Target, a Tat pathway signal sequence domain protein from Rhodobacterales: MRAFLTATLIAALPLGVAAQEAPRPLIIELNRIVPLEGACRLTFMAQNNMDVDVAQIVFETVLFTTQGGVERLTLFDMGTLPTARPRVREFDMPGLACEDLGRVLFNGVDTCTGDGLDATMCEGALSPVSRVDSVEVIG
Starting binder, a nanobody: EVQLVESGGGLVQAGESLRLSCAASGSISGFSLLGWYRQPPGKQREGVAAIMSSGTILYAESVKGRFAISKANAKNTVYLQMNSLRPEDTAVYYCKVSQSGGSYWGQGTQVTVSS

This is the structural model for those sequences.
């Protein structure tokens, strides 16, 4: 008796490769906070890696305390952001102690101008970053 | 596009009340933020009160306990009740509606509080 072994071909399907998304090109980084007398200075570095200059960008911004409560609503006017050239923008927050700041939310883009730009495009391009360990930056 | 029209501003004496209204030409139920800003003479525009989409309400410290923000979705209207008005509340008051795809401002209404 000769038994024929039929080899079952198991086709191993490759697992789907998750698409790796490119980093968002409009980088807004909280670089430093500095206590002032009666205020907290927030220093941002903006890096526009889009292919269009931003003539003006203004963020509707909400600050949160370390306890998670809303501290204030403000506008951060970052001004002109040329392509591929970093810019520093500073905002002094009167009546804020820096140790009380827990989170910065870019709640939306109020204004974004440039050739072919609108607020929706700038919202979709935003990459919020924090170098300040005590302060989360989101958007 | 949403158009916003403020009303209810005027000249009042310190200690009096005003109620501002902001009528929107379209639905405000899809907002990320409904708010009032003000621009005092010679100063930058500042946030006064807001309703976030989460339902969280924010007030500027200088107006807490005196001002109240509310909305009526069925009327597409945002309100600012301003009590115990002070001369430093003198400003042009702006309504703002923030939504995905756009942010819209009213033309402003003048509030003047005399001492």
């Amino acid at each position: 008796m000769r038994a024929f072994l039929t080899a079952t071909l198991i086709a191993a399907l490759p697992l789907g490769v998750a698409a790796q998304e490119a980093p968002r090109p409009l980088i807004i980084e909280l670089n430093r906070i500095v206590p002032l007398e009666g205020a907290c200075r927030l220093t941002f570095m903006a890096q526009n890696n889009m292919d269009v200059d931003v003539a003006q960008i203004v963020f509707e911004t909400v600050l949160f305390t370390t306890q998670g409560g809303v501290e204030r609503l403000t506008l951060f006017d970052m001004g002109t952001l040329p392509t591929a050239r970093p810019r520093v923008r500073e905002f002094d927050m009167p009546g804020l102690a820096c140790e009380d700041l827990g989170r910065v939310l870019f709640n939306g883009v109020d204004t974004c101008t440039g050739d072919g730009l609108d607020a929706t495009m700038c919202e979709g391009a935003l990459s919020p970053v924090s170098r300040v360990d005590s302060v989360e930056v989101i958007g | 596009e949403v158009q916003l029209v403020e009303s209810g501003g005027g000249l009042v004496q310190a200690g009096e009340s005003l109620r501002l209204s902001c009528a929107a030409s379209g639905s405000i139920s899809g907002f990320s933020l409904l708010g009032w800003y003000r621009q005092p003479p010679g100063k930058q525009r500042e946030g006064v009160a807001a309703i976030m989409s989460s339902g969280t309400i924010l007030y500027a410290e200088s107006v807490k306990g005196r001002f109240a923000i509310s909305k009526a979705n069925a009327k597409n209207t945002v309100y600012l009740q301003m009590n115990s008005l002070r001369p430093e509340d003198t400003a042009v008051y702006y309504c703002k509606v923030s939504q995905s795809g756009g942010s819209y401002w009213g033309q402003g209404t003048q509030v003047t509080v005399s001492s």

The site on the target is a patch of strand with loops and a helix beside it. Val62, Val70, Leu73 and Leu75 give it a greasy stretch, while Glu60, Asp110 and Glu123 bring negative charge. The nanobody meets it with all three of its binding loops and some framework. At the start, the binder's Leu33 packs against the target's Glu60 and Leu73, Tyr37 against Leu73 and Leu75, and Leu58 against Val70 and Leu73. Lys96 forms salt bridges with Glu60 and Asp110, Ser98 hydrogen-bonds to Glu60, Ser103 to Asp110, and Trp105 packs on Leu75 while hydrogen-bonding to Asp110. Residues are numbered sequentially along each chain, not by an antibody scheme.

Structures and verdicts alike are computed here; nothing has been measured. Each mutant is built on the current lead, the best predicted binder so far, and replaces it only if it is predicted to do better.

What does tyrosine in place of Leu58, in the second binding loop, do? The mutant is favored by the calculation and becomes the current lead. Leu58 packs on the target's Val70 and Leu73; Tyr58 keeps both and adds Arg72, while the binder's Met52 now reaches Val70. The larger aromatic ring probably helps by covering more of this mixed surface.

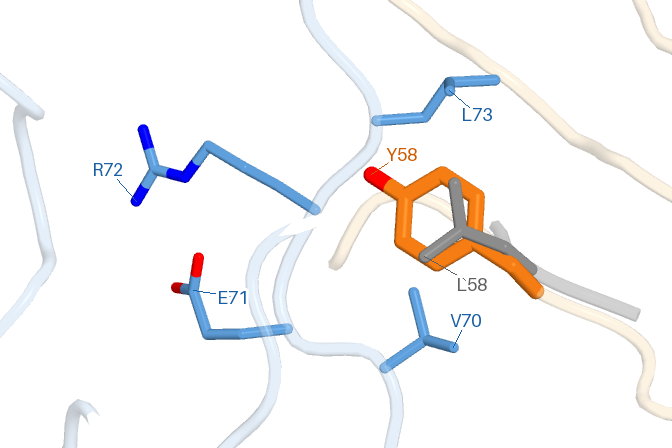
Tyrosine (orange) in place of the binder's Leu58 (gray), beside Val70, Glu71, Arg72 and Leu73 of the target (blue). In every panel, a dashed line is a polar contact in that particular model; the discussion ignores those that don't recur across predictions.

Next, the first binding loop: what changes with arginine in place of Ser32? Computed binding goes up, and this mutant takes over as the current lead. Ser32 makes only slight contact with the target's Asn107. Arg32 packs on Asn107, hydrogen-bonds to its backbone, and forms a salt bridge with Glu123. A long, positive side chain plausibly suits this acidic edge of the site.

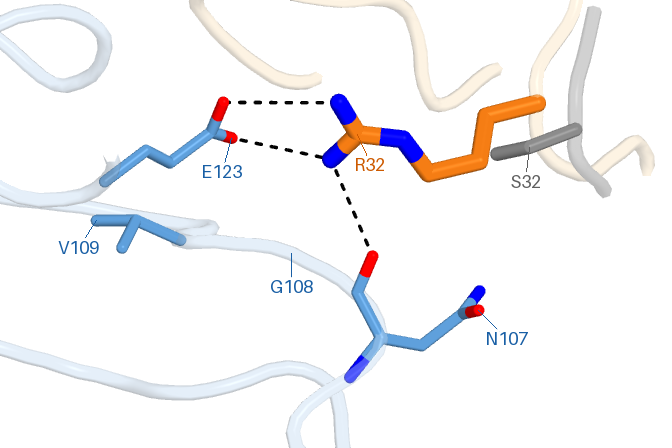
Arginine in place of Ser32, with the target's Asn107, Gly108, Val109 and Glu123.

Can the third binding loop take proline in place of Ser100? The mutant scores level with the current lead, which stays as it was. Ser100 only brushes the target's Glu123, and Pro100 makes no lasting contact at all. With so little there to lose, a flat result is unsurprising.

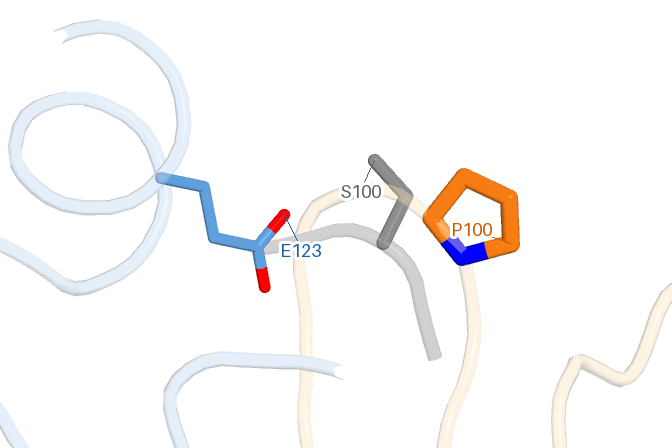
Proline in place of Ser100, near the target's Glu123.

What if three substitutions arrive together: isoleucine in place of Tyr58, proline in place of Ser100 and alanine in place of Gly102? The triple mutant is a better predicted binder, and all three changes are carried forward in the new current lead. Ile58 keeps the contacts with Val70, Arg72 and Leu73 and adds Val62, a greasy neighbor that suits an aliphatic side chain. The backbone of the binder's Gly101 gains a hydrogen bond to Glu123. On the other side of the ledger, Met52 lets go of Val70, Ser103 loses its hydrogen bond to Asp110, and residue 102 gives up light touches on Val109 and Ala119. Proline alone made no difference earlier, but the trio can't be split into individual shares.

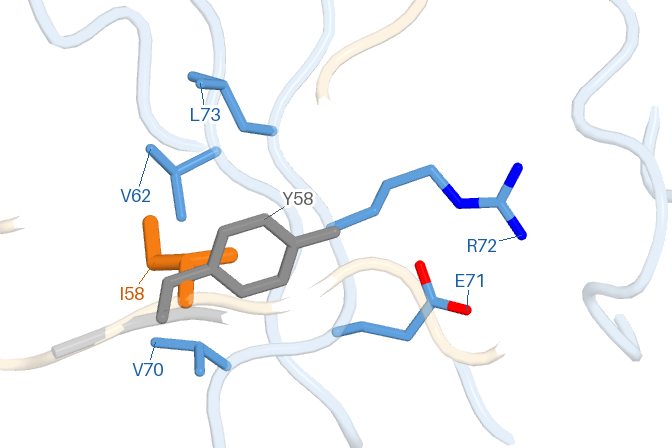
Isoleucine in place of Tyr58, with the target's Val62, Val70, Arg72 and Leu73 around it.

How does arginine in place of Ala50 fare, at the base of the second loop? It is strongly disfavored by the calculation, so the current lead holds. Ala50 sits lightly against the target's Leu73. The mutant's predicted pose is too uncertain for its contacts to be read, but a long charged chain may simply be too much for a spot held by a small alanine.

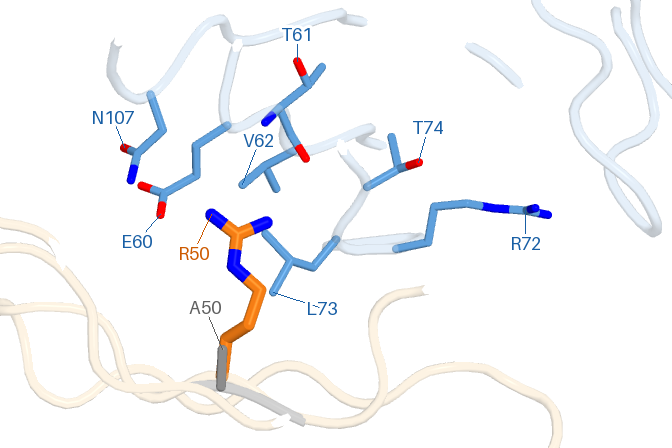
Arginine in place of Ala50, laid onto the earlier design's pose near the target's Glu60, Val62, Leu73 and Asn107.

And another trio: tyrosine in place of Phe31, leucine in place of Met52 and aspartate in place of Ser54? This mutant scores below the current lead and is set aside. Residues 31 and 54 have no lasting contact before or after. Met52, however, packs on the target's Val62, and Leu52 does not; Ile58 also loses Arg72, while Ser103 regains a hydrogen bond to Asp110. The lost packing may matter, though the three changes can't be judged separately.

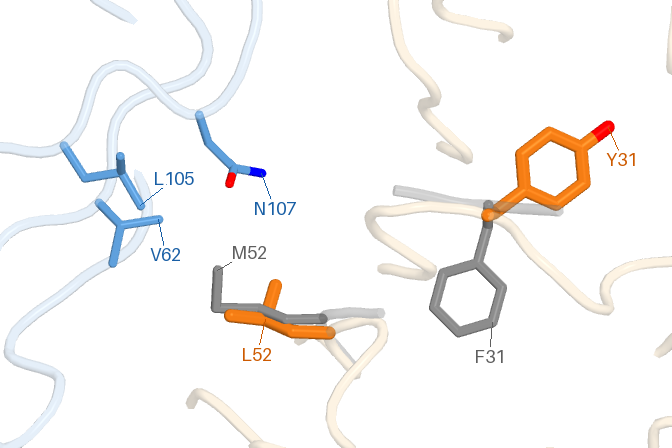
Leucine in place of Met52 and tyrosine in place of Phe31, with the target's Val62, Leu105 and Asn107.

Would asparagine in place of Arg32 serve as well? Computed binding goes down sharply, and Arg32 stays. Its salt bridge with Glu123 and its hydrogen bond to the backbone of Asn107 both vanish, leaving Asn32 with a faint touch on Asn107. Ser103 trades its packing on Asp110 for a hydrogen bond. The likely cause is that asparagine is shorter and carries no charge to offer Glu123.

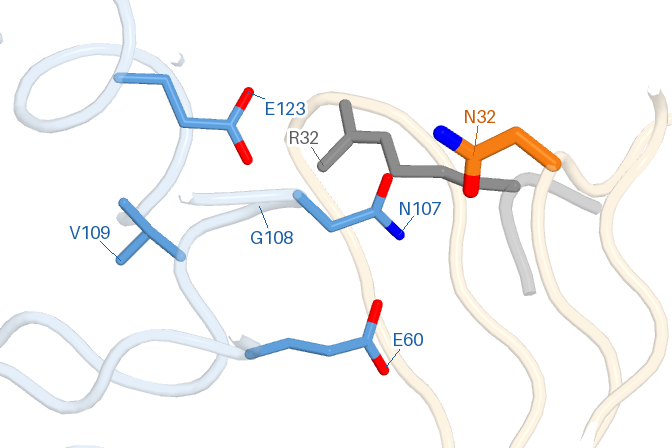
Asparagine in place of Arg32, with the target's Asn107 and Glu123 among the residues nearby.

Is there a case for tryptophan in place of Ile58? The mutant is a poorer predicted binder than the current lead, which is kept. Trp58 still packs on Val70, Arg72 and Leu73 but loses Val62. Several contacts appear elsewhere: Met52 on Val70, the backbone of Gly101 to Thr120, and Ser103 to Asp110. Since these don't rescue the prediction, the bulky ring may fit this greasy patch less well than isoleucine.

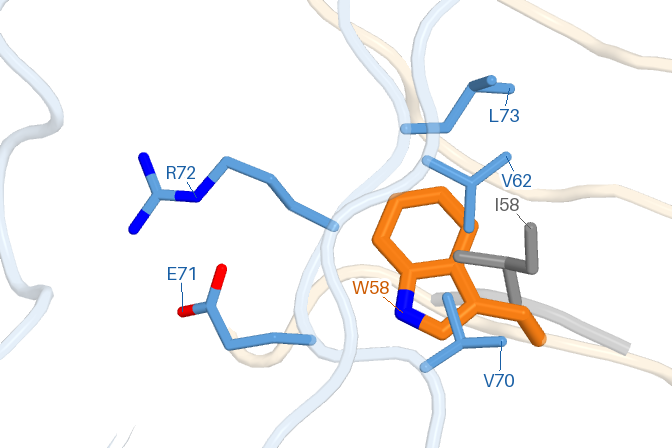
Tryptophan in place of Ile58, against the target's Val62, Val70, Arg72 and Leu73.

What follows from serine in place of Ile57, methionine in place of Ile58 and isoleucine in place of Ser98, all at once? The mutant scores far below the current lead and goes no further. Before the change, Ile57 grazes Val70, Ile58 packs on four target residues, and Ser98 hydrogen-bonds to Glu60. Afterward there is no trustworthy pose to compare. Isoleucine cannot make the side-chain hydrogen bond that serine does, which may contribute, but the blame can't be divided among the three.

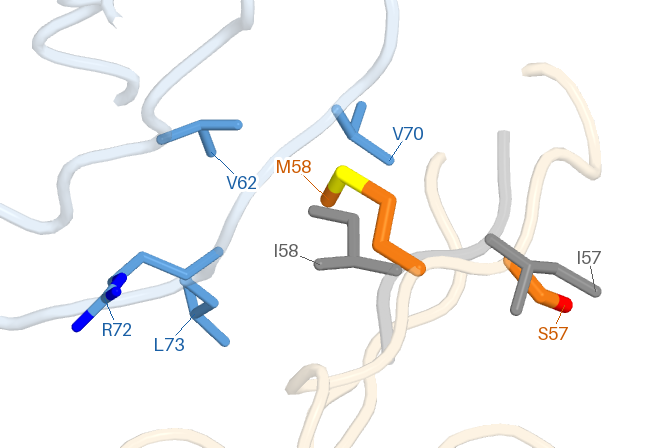
Methionine in place of Ile58 and serine in place of Ile57, laid onto the earlier design's pose by the target's Val62, Val70, Arg72 and Leu73.

How much does a single carbon matter, with valine in place of Ile58? The calculation disfavors the mutant, and isoleucine remains in the lead. Ile58 packs on Val62, Val70, Arg72 and Leu73, whereas Val58 holds on to Val70 alone. Valine is probably just too short to cover the rest.

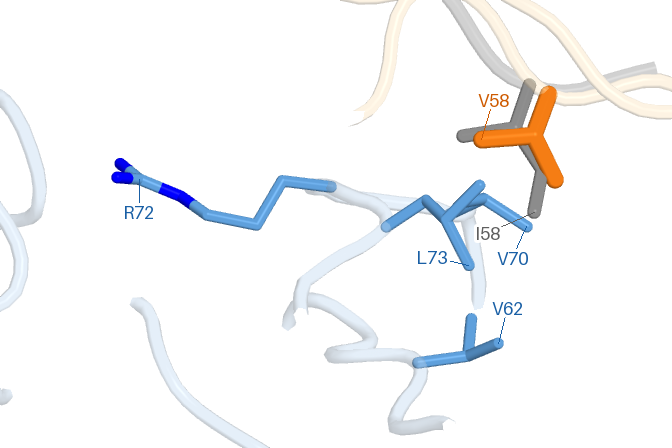
Valine in place of Ile58, with the target's Val62, Val70, Arg72 and Leu73.

What if the charge flips, with glutamate in place of Arg32? Computed binding goes down, and the current lead is unchanged. All of Arg32's contacts with Asn107 and Glu123 disappear, and Glu32 sits close to Glu123 with the same negative charge. The binder's Tyr37 picks up a hydrogen bond to Glu60. Repulsion is a reasonable explanation for the drop, yet it can't explain why uncharged asparagine fell further.

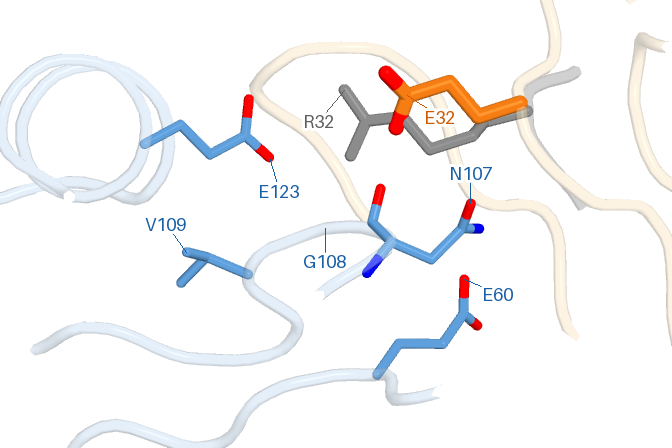
Glutamate in place of Arg32, close to the target's Asn107 and Glu123.

Does the third loop accept glutamate in place of Gly101? This is a poorer predicted binder, so Gly101 stays. The glycine's backbone hydrogen bond to Glu123 is gone, and Glu101 merely skims Ala119 and Thr120. Ile58 also loses its packing on Arg72 and Leu73. Adding negative charge near Glu123 is plausibly unwelcome.

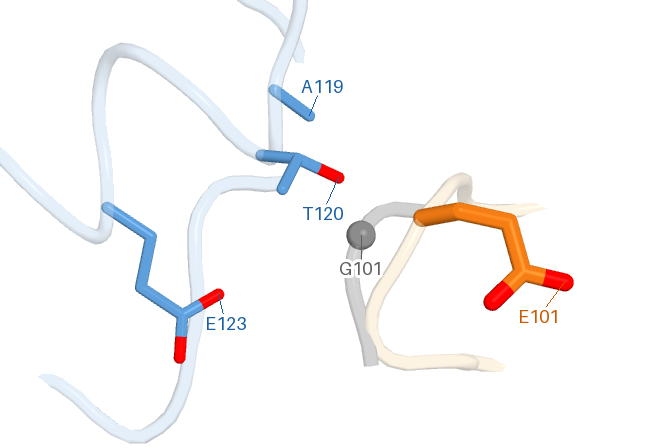
Glutamate in place of Gly101, beside the target's Ala119, Thr120 and Glu123.

What about lysine in place of Tyr59? Computed binding barely moves, and the current lead stands. Either side chain has only a glancing contact with the target's Glu71, so this position seems to sit at the margin of the interface.

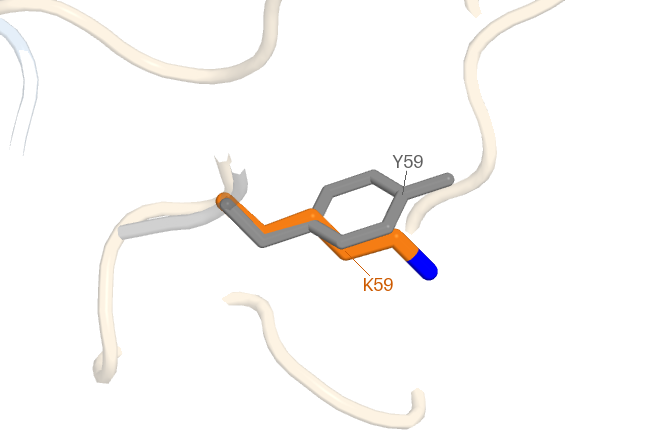
Lysine in place of Tyr59, with no target residue close enough to be drawn.

Does its neighbor respond to tyrosine in place of Ile57? The mutant scores about even with the current lead and isn't adopted. Both residues touch Val70 only lightly, and the extra size of tyrosine earns no new contact.

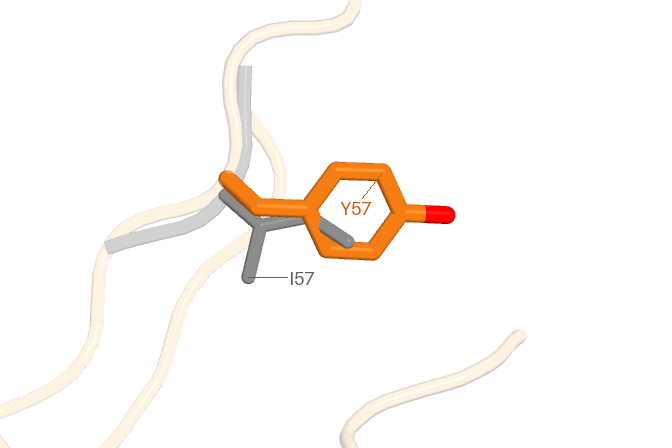
Tyrosine in place of Ile57, with no target residue close enough to be drawn.

In the first loop, how does phenylalanine in place of Leu33 do? It is heavily disfavored by the calculation, leaving Leu33 in place. Phe33 still packs on Glu60 and Leu73, and the only listed loss is Ile58's contact with Arg72. That seems small for so large a drop; the contacts don't really explain it.

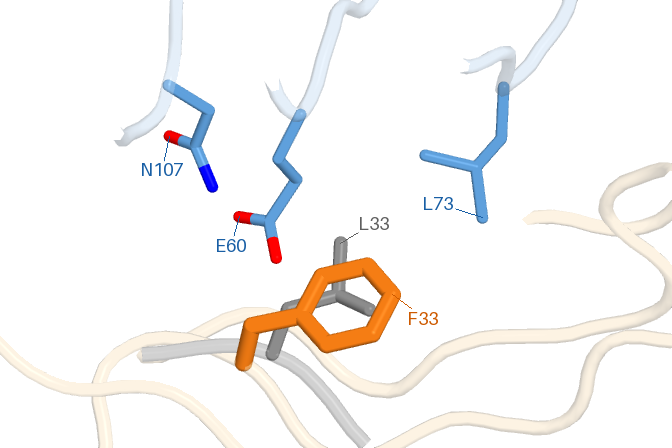
Phenylalanine in place of Leu33, with the target's Glu60, Leu73 and Asn107.

Finally, what does aspartate in place of Ser98 do? The mutant scores far below the current lead, which survives again. Ser98 hydrogen-bonds to the target's Glu60; Asp98 instead packs on Leu75, in a binder that has shifted to a different pose. A negative charge facing Glu60 would probably be repelled, which may be why the original arrangement isn't kept.

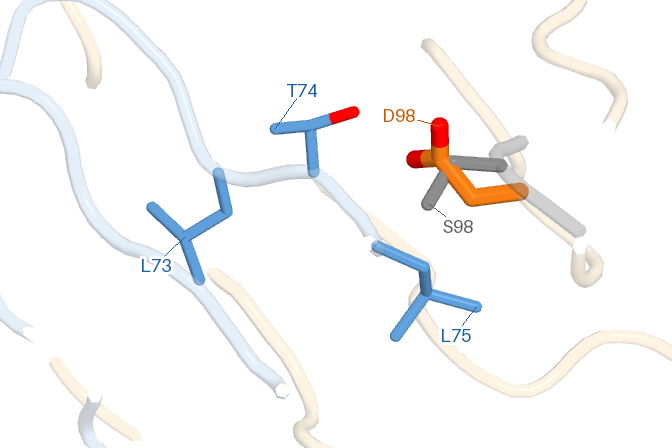
Aspartate in place of Ser98, with the old binder laid onto the new pose near the target's Leu73, Thr74 and Leu75.

The best design is therefore the triple mutant built on Arg32. It differs from the start by Arg32, Ile58, Pro100 and Ala102, and is predicted to bind far better.

Final binder: EVQLVESGGGLVQAGESLRLSCAASGSISGFRLLGWYRQPPGKQREGVAAIMSSGTIIYAESVKGRFAISKANAKNTVYLQMNSLRPEDTAVYYCKVSQPGASYWGQGTQVTVSS

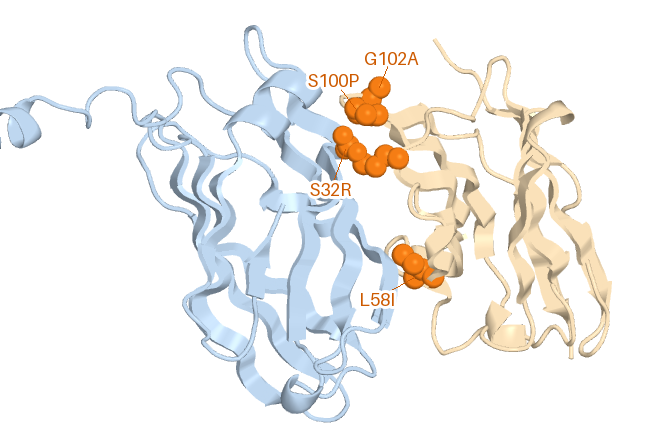
The whole final complex, target in pale blue and binder in pale orange, with the side chains that differ from the start shown as orange spheres.

What does this target want from a binder? At position 32, the predictions favor a long, positive side chain that can reach Asn107 and Glu123; serine, asparagine and glutamate all do worse. At 58 they favor a greasy side chain of middling size against Val62, Val70, Arg72 and Leu73. Isoleucine beats valine and tryptophan in direct swaps, though its gain over tyrosine came alongside two other changes.

Near Glu60, a small polar serine at 98 looks worth keeping, and aspartate there is a clear risk. Leucine at 33 and alanine at 50 are also best left alone, as one larger replacement at each was costly. At 101, glycine is preferred to glutamate. Met52's packing on Val62 may be worth protecting, but that evidence comes from a combined mutant. Lys96, Tyr37 and Trp105 hold central contacts with the acidic and greasy parts of the site, yet none was varied, so their importance is only inferred.

Positions 57 and 59 look tolerant of the single changes tried, and offer little leverage. In general, the predictions favor positive charge toward Glu123, snug aliphatic packing on the strand, and no added negative charge near the target's glutamates.